# Editing a nanobody against a Veillonella nucleotidyltransferase domain protein

The target is a nucleotidyltransferase domain protein from an unclassified Veillonella, and the binder is a nanobody. Every structure and binding outcome here is predicted by computer, not measured.

Target sequence: MKTLDEIRNLIAPVLELYHVKSAYLFGSYARGEATETSDVDLFVVFDNDSISLFEVGGLLETLKEVLQMDVDLLTDGNKLTKRFQENLYRDMIHIYGDIYGEQRYIS

Starting nanobody: QVQLQESGGGLVQSGGSLRLSCAASRNISSFGYMGWYRQAPGNQRELVASIFPKDKIVYVDSVKGRFTISRDIAENTVYLQMNSLNPEDTAVYYCKGITRSSSGAQHYWGKGTQVTVSS

Folding the sequences together gives this model.
Amino acid sequence: MKTLDEIRNLIAPVLELYHVKSAYLFGSYARGEATETSDVDLFVVFDNDSISLFEVGGLLETLKEVLQMDVDLLTDGNKLTKRFQENLYRDMIHIYGDIYGEQRYIS
Amino acid sequence: QVQLQESGGGLVQSGGSLRLSCAASRNISSFGYMGWYRQAPGNQRELVASIFPKDKIVYVDSVKGRFTISRDIAENTVYLQMNSLNPEDTAVYYCKGITRSSSGAQHYWGKGTQVTVSS
Repeated sequence: MKTLDEIRNLIAPVLELYHVKSAYLFGSYARGEATETSDVDLFVVFDNDSISLFEVGGLLETLKEVLQMDVDLLTDGNKLTKRFQENLYRDMIHIYGDIYGEQRYIS
Repeated sequence: QVQLQESGGGLVQSGGSLRLSCAASRNISSFGYMGWYRQAPGNQRELVASIFPKDKIVYVDSVKGRFTISRDIAENTVYLQMNSLNPEDTAVYYCKGITRSSSGAQHYWGKGTQVTVSS
């Protein structure tokens, strides 16, 4: 099991490599309920809306390699149920980059 | 096409040292990522050490303090200095590079070099 700071430090260079604009933890790590078998649940926002599934797959693979943990990677909140979206936004913790959602809302 | 060539593997006694080299056929500054991986017989290939842009470095816990990744842009080469080797470090070691273009990330692997640590 890793701390939030350890996760931040390990993933930041991977997120920079893949031009991720912002990222958030959700799930058990965000709620402080993680165990040694917990996945790392990440919601990422890219600079570019046209990111391919191949690119997303490479990001996921590299995160798993660097963390040496299972990773659940969420890239598009619009494909989720409304209930899941509400839970996500309630629980998520900002861990990397700009607060993209707030910027879009304010501007 | 990009080619990566590992060298420096061999047989070494426990407690010994080896230095692996990964020579790239293109300027390594075009790689946003260079990393060393290893695969022991019957196991999956696993990350050992990696170097990202701005010399951000990641090591797996089992090699921290013993292994050092570095690069020399002028020599177009990434290195892995391996100290205090033990038999559990026995594996084929691979170099990996990732370049980025307008069409996305391209992943390249070397052919591997054998490291054998005797007890």

Residues are numbered sequentially along each chain, not by an antibody scheme.

The starting design sits against a largely helical surface. Tyr33 in CDR1 rests on the target's Leu17. In CDR2, Phe52 covers the target's Pro13, Val14 and Leu17, while Lys56 touches Pro13 and forms a salt bridge with Glu16. From the framework, Tyr37 hydrogen-bonds to the target's Glu65, Leu47 lies against Glu65 and Val66, and Val60 meets Gln68. In CDR3, Lys96 pairs with the target's Glu65, Arg100 pairs with Glu55 and leans on His19, and the backbone of Ala105 hydrogen-bonds to Glu55.

Each variant edits the nanobody and is compared with the parent, the best design so far.

## Gly32→Val + Phe52→Tyr

Does Gly32→Val + Phe52→Tyr make binding tighter, looser or the same?

Looser, the prediction says. In the parent, Gly32 grazes the target's Leu17 and Phe52 covers nonpolar side chains. The variant has no reliable pose. Valine may crowd the loop, or tyrosine's hydroxyl may lack a partner, but the effects cannot be separated. Both edits are dropped.

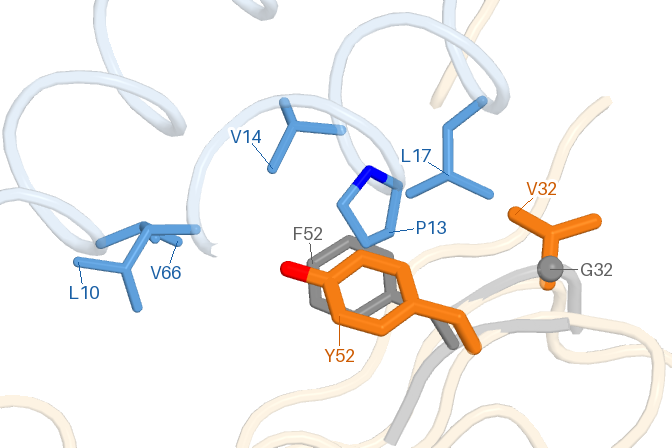
Gly32→Val + Phe52→Tyr near Leu10, Pro13, Val14, Leu17 and Val66, with old side chains gray, new ones orange and target residues blue. Only one of the repeated predictions is pictured each time, with dashes for its possible hydrogen bonds; only those that persist from model to model count as bonds in the text.

## Val58→Ile

Is the Val58→Ile variant better, worse or the same as the parent?

About the same in predicted binding. Val58, in CDR2, only brushes the target's Leu10, Pro13 and Val66, whereas the longer isoleucine settles against Leu10 and Val66. The salt bridge from Lys56 to the target's Glu16 disappears, perhaps offsetting that gain. The parent stays.

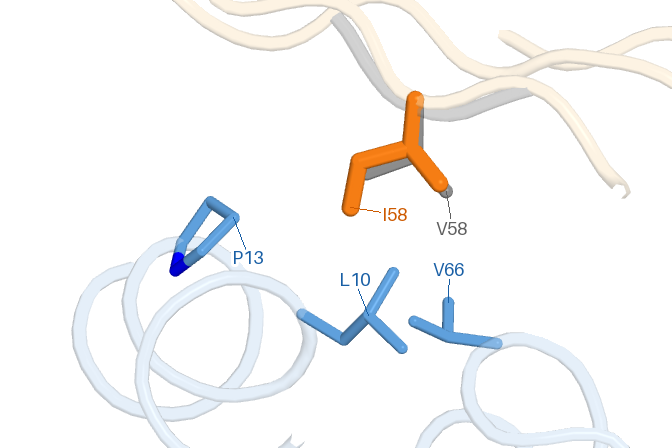
Val58→Ile beside the target's Leu10, Pro13 and Val66.

## Gly32→Phe + Tyr33→Phe

Does Gly32→Phe + Tyr33→Phe leave binding better or worse?

Far worse, as modelled. Both CDR1 positions originally lie by the target's Leu17, and the variant cannot be placed with confidence. A ring replacing glycine is a much larger change than a lost hydroxyl and may not fit, though this pair cannot prove it. Neither edit is kept.

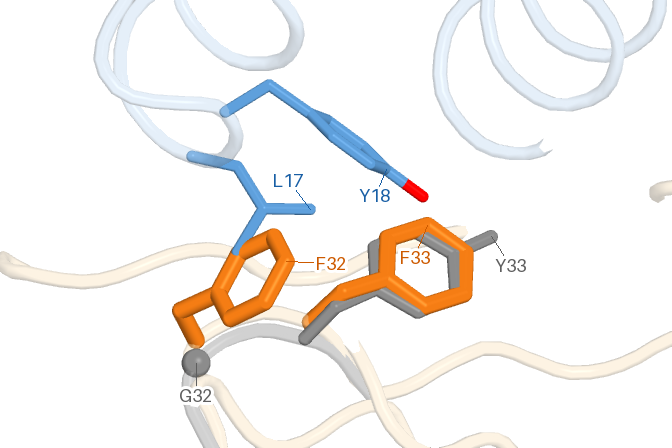
Gly32→Phe + Tyr33→Phe laid onto the parent's pose, by the target's Leu17 and Tyr18.

## Phe52→Tyr + Lys96→Tyr

How would the binder fare with Phe52→Tyr + Lys96→Tyr?

It is expected to bind far worse, and no dependable pose emerges. Tyr52 again brings a hydroxyl to the nonpolar patch, while Tyr96 lacks the charge that pairs Lys96 with the target's Glu65. Either could be responsible, and the parent stands.

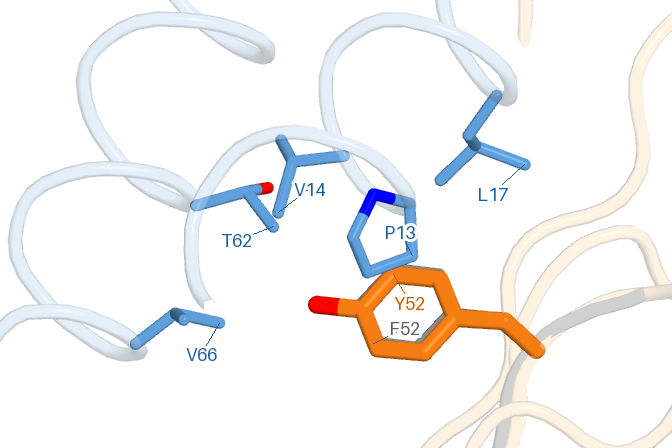
Phe52→Tyr laid onto the parent's pose, with the target's Pro13, Val14, Leu17, Thr62 and Val66.

## Tyr33→Gln + Lys54→Tyr

Does Tyr33→Gln + Lys54→Tyr weaken binding?

Yes, predicted binding falls sharply, and the binder's placement becomes uncertain. Polar glutamine is plausibly a poor substitute for a ring against the target's Leu17. Lys54, in CDR2, has no steady contact in the parent, so its share of the loss is unknown. The pair is discarded.

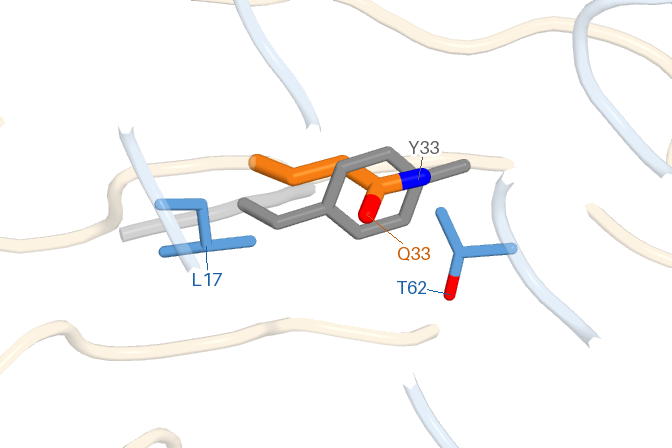
Tyr33→Gln near the target's Leu17 and Thr62.

## Tyr33→Phe + Lys56→Thr

Does the binder bind better with Tyr33→Phe + Lys56→Thr?

Yes, it is predicted to. Phe33 touches the target's Leu17 more lightly than tyrosine did, and Thr56 keeps the contact with Pro13 but loses the salt bridge to Glu16. Elsewhere, the backbone of the binder's Asp61 gains a hydrogen bond to the target's Gln68. These contacts do not clearly explain the gain, and neither edit can take sole credit. This variant becomes the parent.

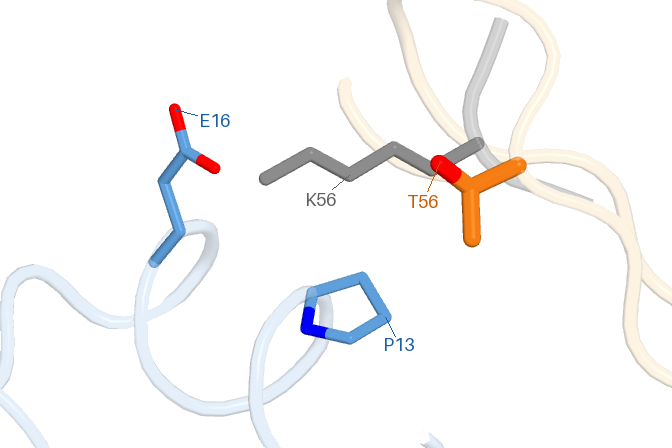
Lys56→Thr beside the target's Pro13 and Glu16.

## Ile98→Met

Is binding tighter, looser or unchanged with Ile98→Met?

Much looser, by prediction. Ile98, in CDR3, presses on the target's Leu17, but with methionine no trustworthy pose is found. Trading a branched side chain for a longer, flexible one may unsettle the packing in this parent. The edit is not adopted.

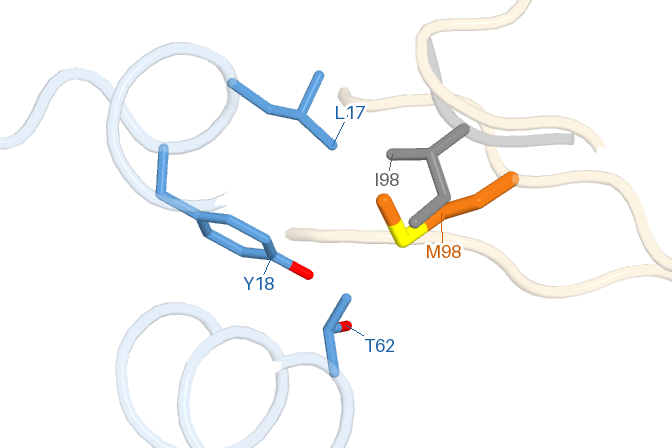
Ile98→Met near the target's Leu17, Tyr18 and Thr62.

## Arg100→Tyr

Is the Arg100→Tyr variant better, worse or the same?

Its computed binding is far worse. Arg100 hydrogen-bonds to the backbone of the target's Leu17, lies against His19 and forms a salt bridge with Glu55. Tyrosine has neither the charge nor the several hydrogen-bond donors, which probably explains why no convincing pose remains. Arginine stays.

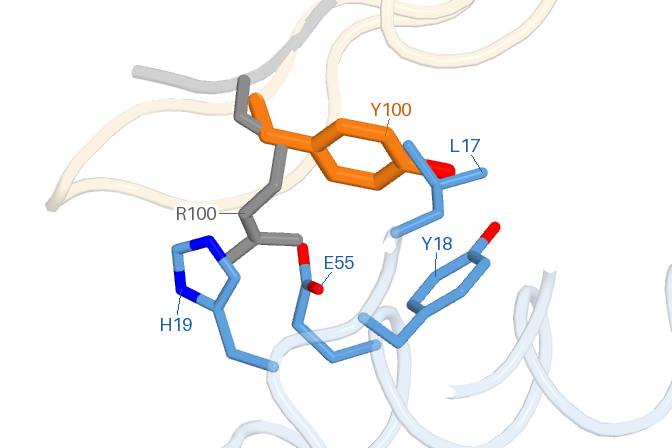
Arg100→Tyr laid onto the parent's pose, with the target's Leu17, Tyr18, His19 and Glu55.

## Ala105→Leu

Does Ala105→Leu leave binding better or worse?

Neither: predicted binding looks about equal. Leucine, like alanine, rests on the target's Tyr18 and keeps the backbone hydrogen bond to Glu55. The extra bulk seems to fit without finding a new partner, and the parent is unchanged.

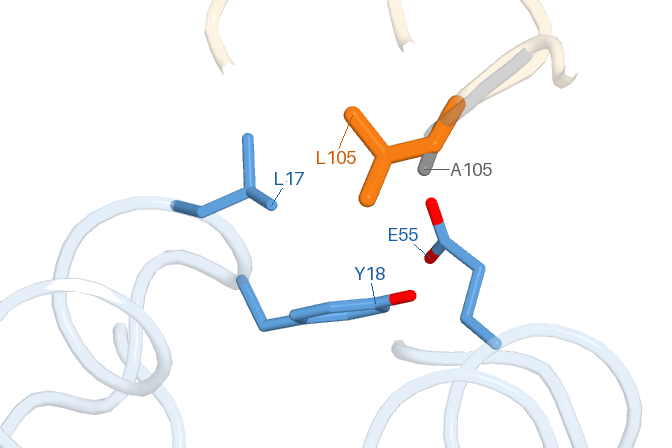
Ala105→Leu beside the target's Leu17, Tyr18 and Glu55.

## Phe33→Trp + Ser103→Val

How would a binder carrying Phe33→Trp + Ser103→Val fare?

Far worse, according to the model, which cannot dock it reliably. In the parent, Phe33 skims the target's Leu17 and Ser103, in CDR3, skims Glu55. Tryptophan may be too large, or valine may suit an acidic neighbor poorly. Both are set aside.

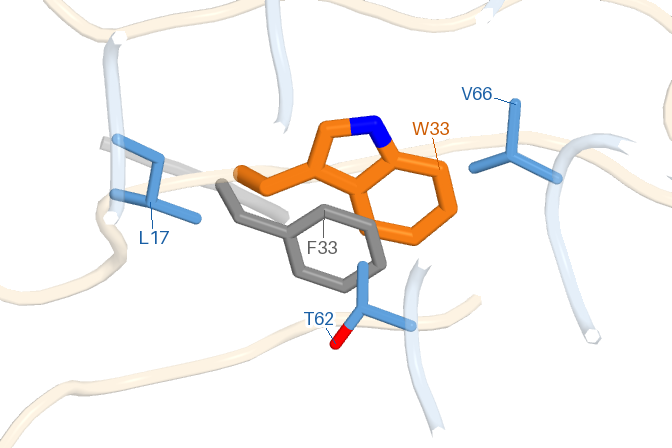
Phe33→Trp near the target's Leu17, Thr62 and Val66.

## Arg100→Tyr + Gly104→Asp

Does Arg100→Tyr + Gly104→Asp weaken binding?

Yes, greatly in the prediction, leaving the pose unresolved. Arginine's bonds are again removed, and aspartate puts a negative charge where Gly104 grazes the target's Glu55. Repulsion is plausible, but Arg100→Tyr alone already causes a large loss, so aspartate's effect is unknown. The parent stays.

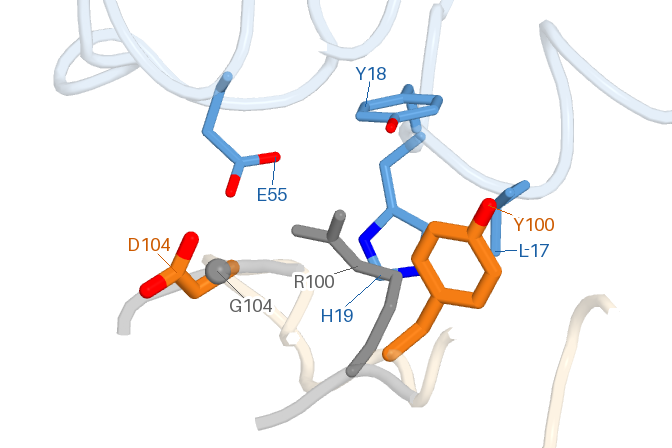
Arg100→Tyr + Gly104→Asp laid onto the parent's pose, by the target's Leu17, Tyr18, His19 and Glu55.

## Phe52→Trp

Does the binder bind better with Phe52→Trp?

No, it is predicted to bind far worse. Phe52 sits on the target's Pro13 and Val14 in this parent, while the tryptophan variant has no credible pose. The double ring is probably the wrong size or shape for this spot. Phenylalanine stays.

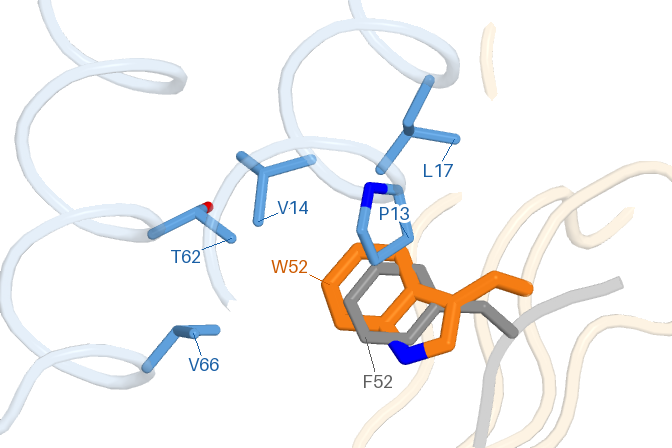
Phe52→Trp with the target's Pro13, Val14, Leu17, Thr62 and Val66.

## Val58→Ile + Ala105→Leu

Does Val58→Ile + Ala105→Leu tighten binding, loosen it or leave it alone?

It tightens predicted binding. Ile58 meets the target's Leu10 and Val66, as valine does in this parent. Leu105 keeps its contact with Tyr18 and its backbone bond to Glu55, and now also reaches Leu17. Each edit was neutral alone, though Val58→Ile was tried on the starting design, so the gain may come from fuller nonpolar packing in combination. This variant is the new parent.

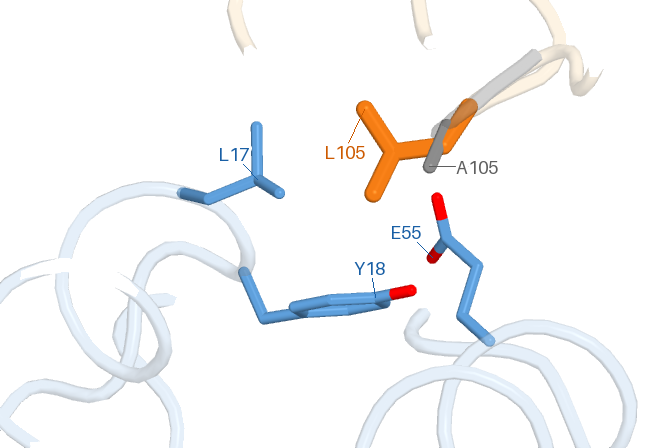
Ala105→Leu next to the target's Leu17, Tyr18 and Glu55.

## Ile98→Met on the new parent

Is Ile98→Met better, worse or the same on this parent?

Better, as predicted. Where isoleucine presses on the target's Leu17, methionine only brushes Leu17, Tyr18 and Thr62. The gains appear elsewhere: the binder's Phe33 now rests on Leu17, and Phe52 adds Leu17 and Thr62. Flexible methionine may let those rings settle closer. The same edit scored far worse before Ile58 and Leu105 were present, so its benefit seems to depend on one or both. It is carried forward.

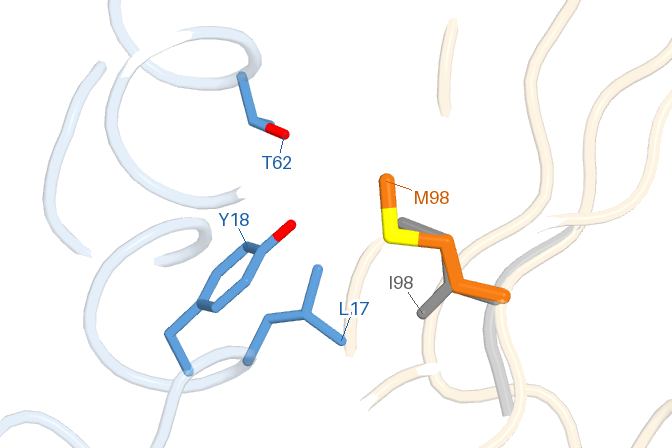
Ile98→Met among the target's Leu17, Tyr18 and Thr62.

## Phe52→Ser

Does Phe52→Ser leave binding better or worse?

Far worse in the computed outcome, with no firm pose. Phe52 now spans the target's Pro13, Val14, Leu17, Thr62 and Val66, a surface that small, polar serine cannot cover. Together with the tryptophan result, this suggests that the site needs a closely matched ring. The edit is dropped.

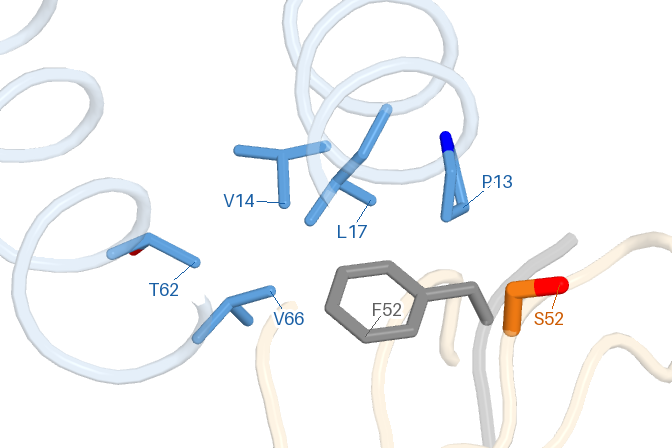
Phe52→Ser laid onto the parent's pose, with the target's Pro13, Val14, Leu17, Thr62 and Val66.

## Thr56→Val + Ile58→Glu

How would the binder fare with Thr56→Val + Ile58→Glu?

It is expected to bind far worse, and its position is left in doubt. Thr56 touches the target's Pro13, and Ile58 nestles among Leu10, Pro13 and Val66. Valine resembles threonine in shape, so a charged glutamate on that nonpolar surface is the likelier cause, though neither edit is tested alone. The parent stays.

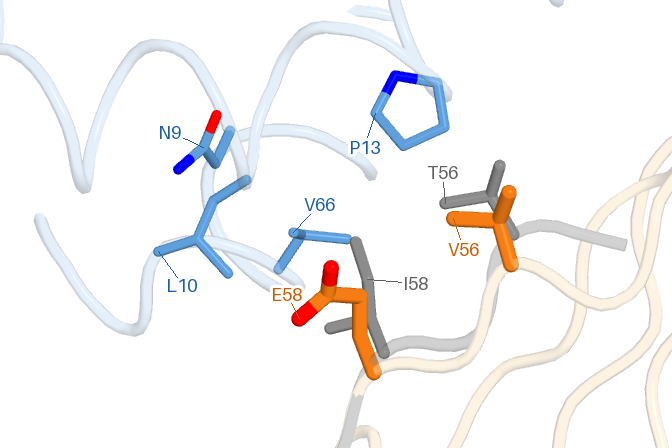
Thr56→Val + Ile58→Glu near the target's Asn9, Leu10, Pro13 and Val66.

## What does this target want from a binder?

The best design carries Tyr33→Phe + Lys56→Thr + Val58→Ile + Ile98→Met + Ala105→Leu. It is predicted to bind far better than the start, with a confidently modelled interface.

Final nanobody: QVQLQESGGGLVQSGGSLRLSCAASRNISSFGFMGWYRQAPGNQRELVASIFPKDTIIYVDSVKGRFTISRDIAENTVYLQMNSLNPEDTAVYYCKGMTRSSSGLQHYWGKGTQVTVSS

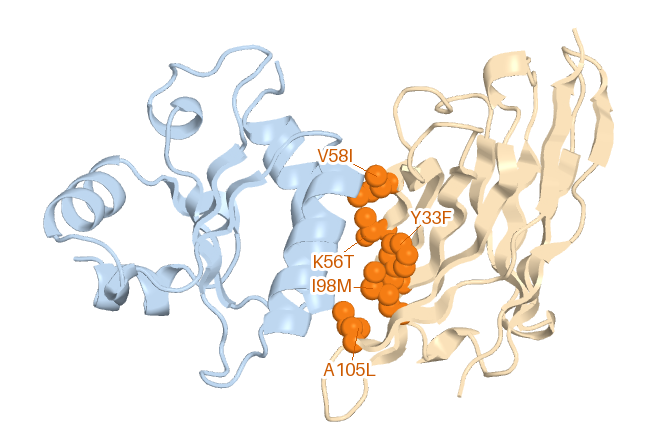
The final complex, with the target pale blue, the binder pale orange and the side chains that differ from the start as orange spheres.

The predictions favor close nonpolar packing on the target's Leu10, Pro13, Val14, Leu17 and Val66. The binder's Phe52 is central, with Ile58 on Leu10, Pro13 and Val66, Thr56 on Pro13, and Phe33, Pro53 and Leu105 around Leu17. Methionine at binder position 98 is favored only in the design that already has Ile58 and Leu105.

Around that patch, they favor partners for the target's glutamates. The binder's Arg100 pairs with Glu55 and bonds to the Leu17 backbone, while the Leu105 backbone also bonds to Glu55. In the final model, the binder's Lys54 pairs with Glu16 and Tyr37 hydrogen-bonds to Glu65, with framework residues Leu47 and Val60 resting on the Glu65 to Gln68 stretch.

The clearest things to avoid in the binder are tryptophan or serine at 52 and tyrosine at 100. Larger residues at 32, glutamine or tryptophan at 33, tyrosine at 52 and glutamate at 58 also appear only in variants with weaker predicted binding, but always beside another edit, so the case against each is less certain.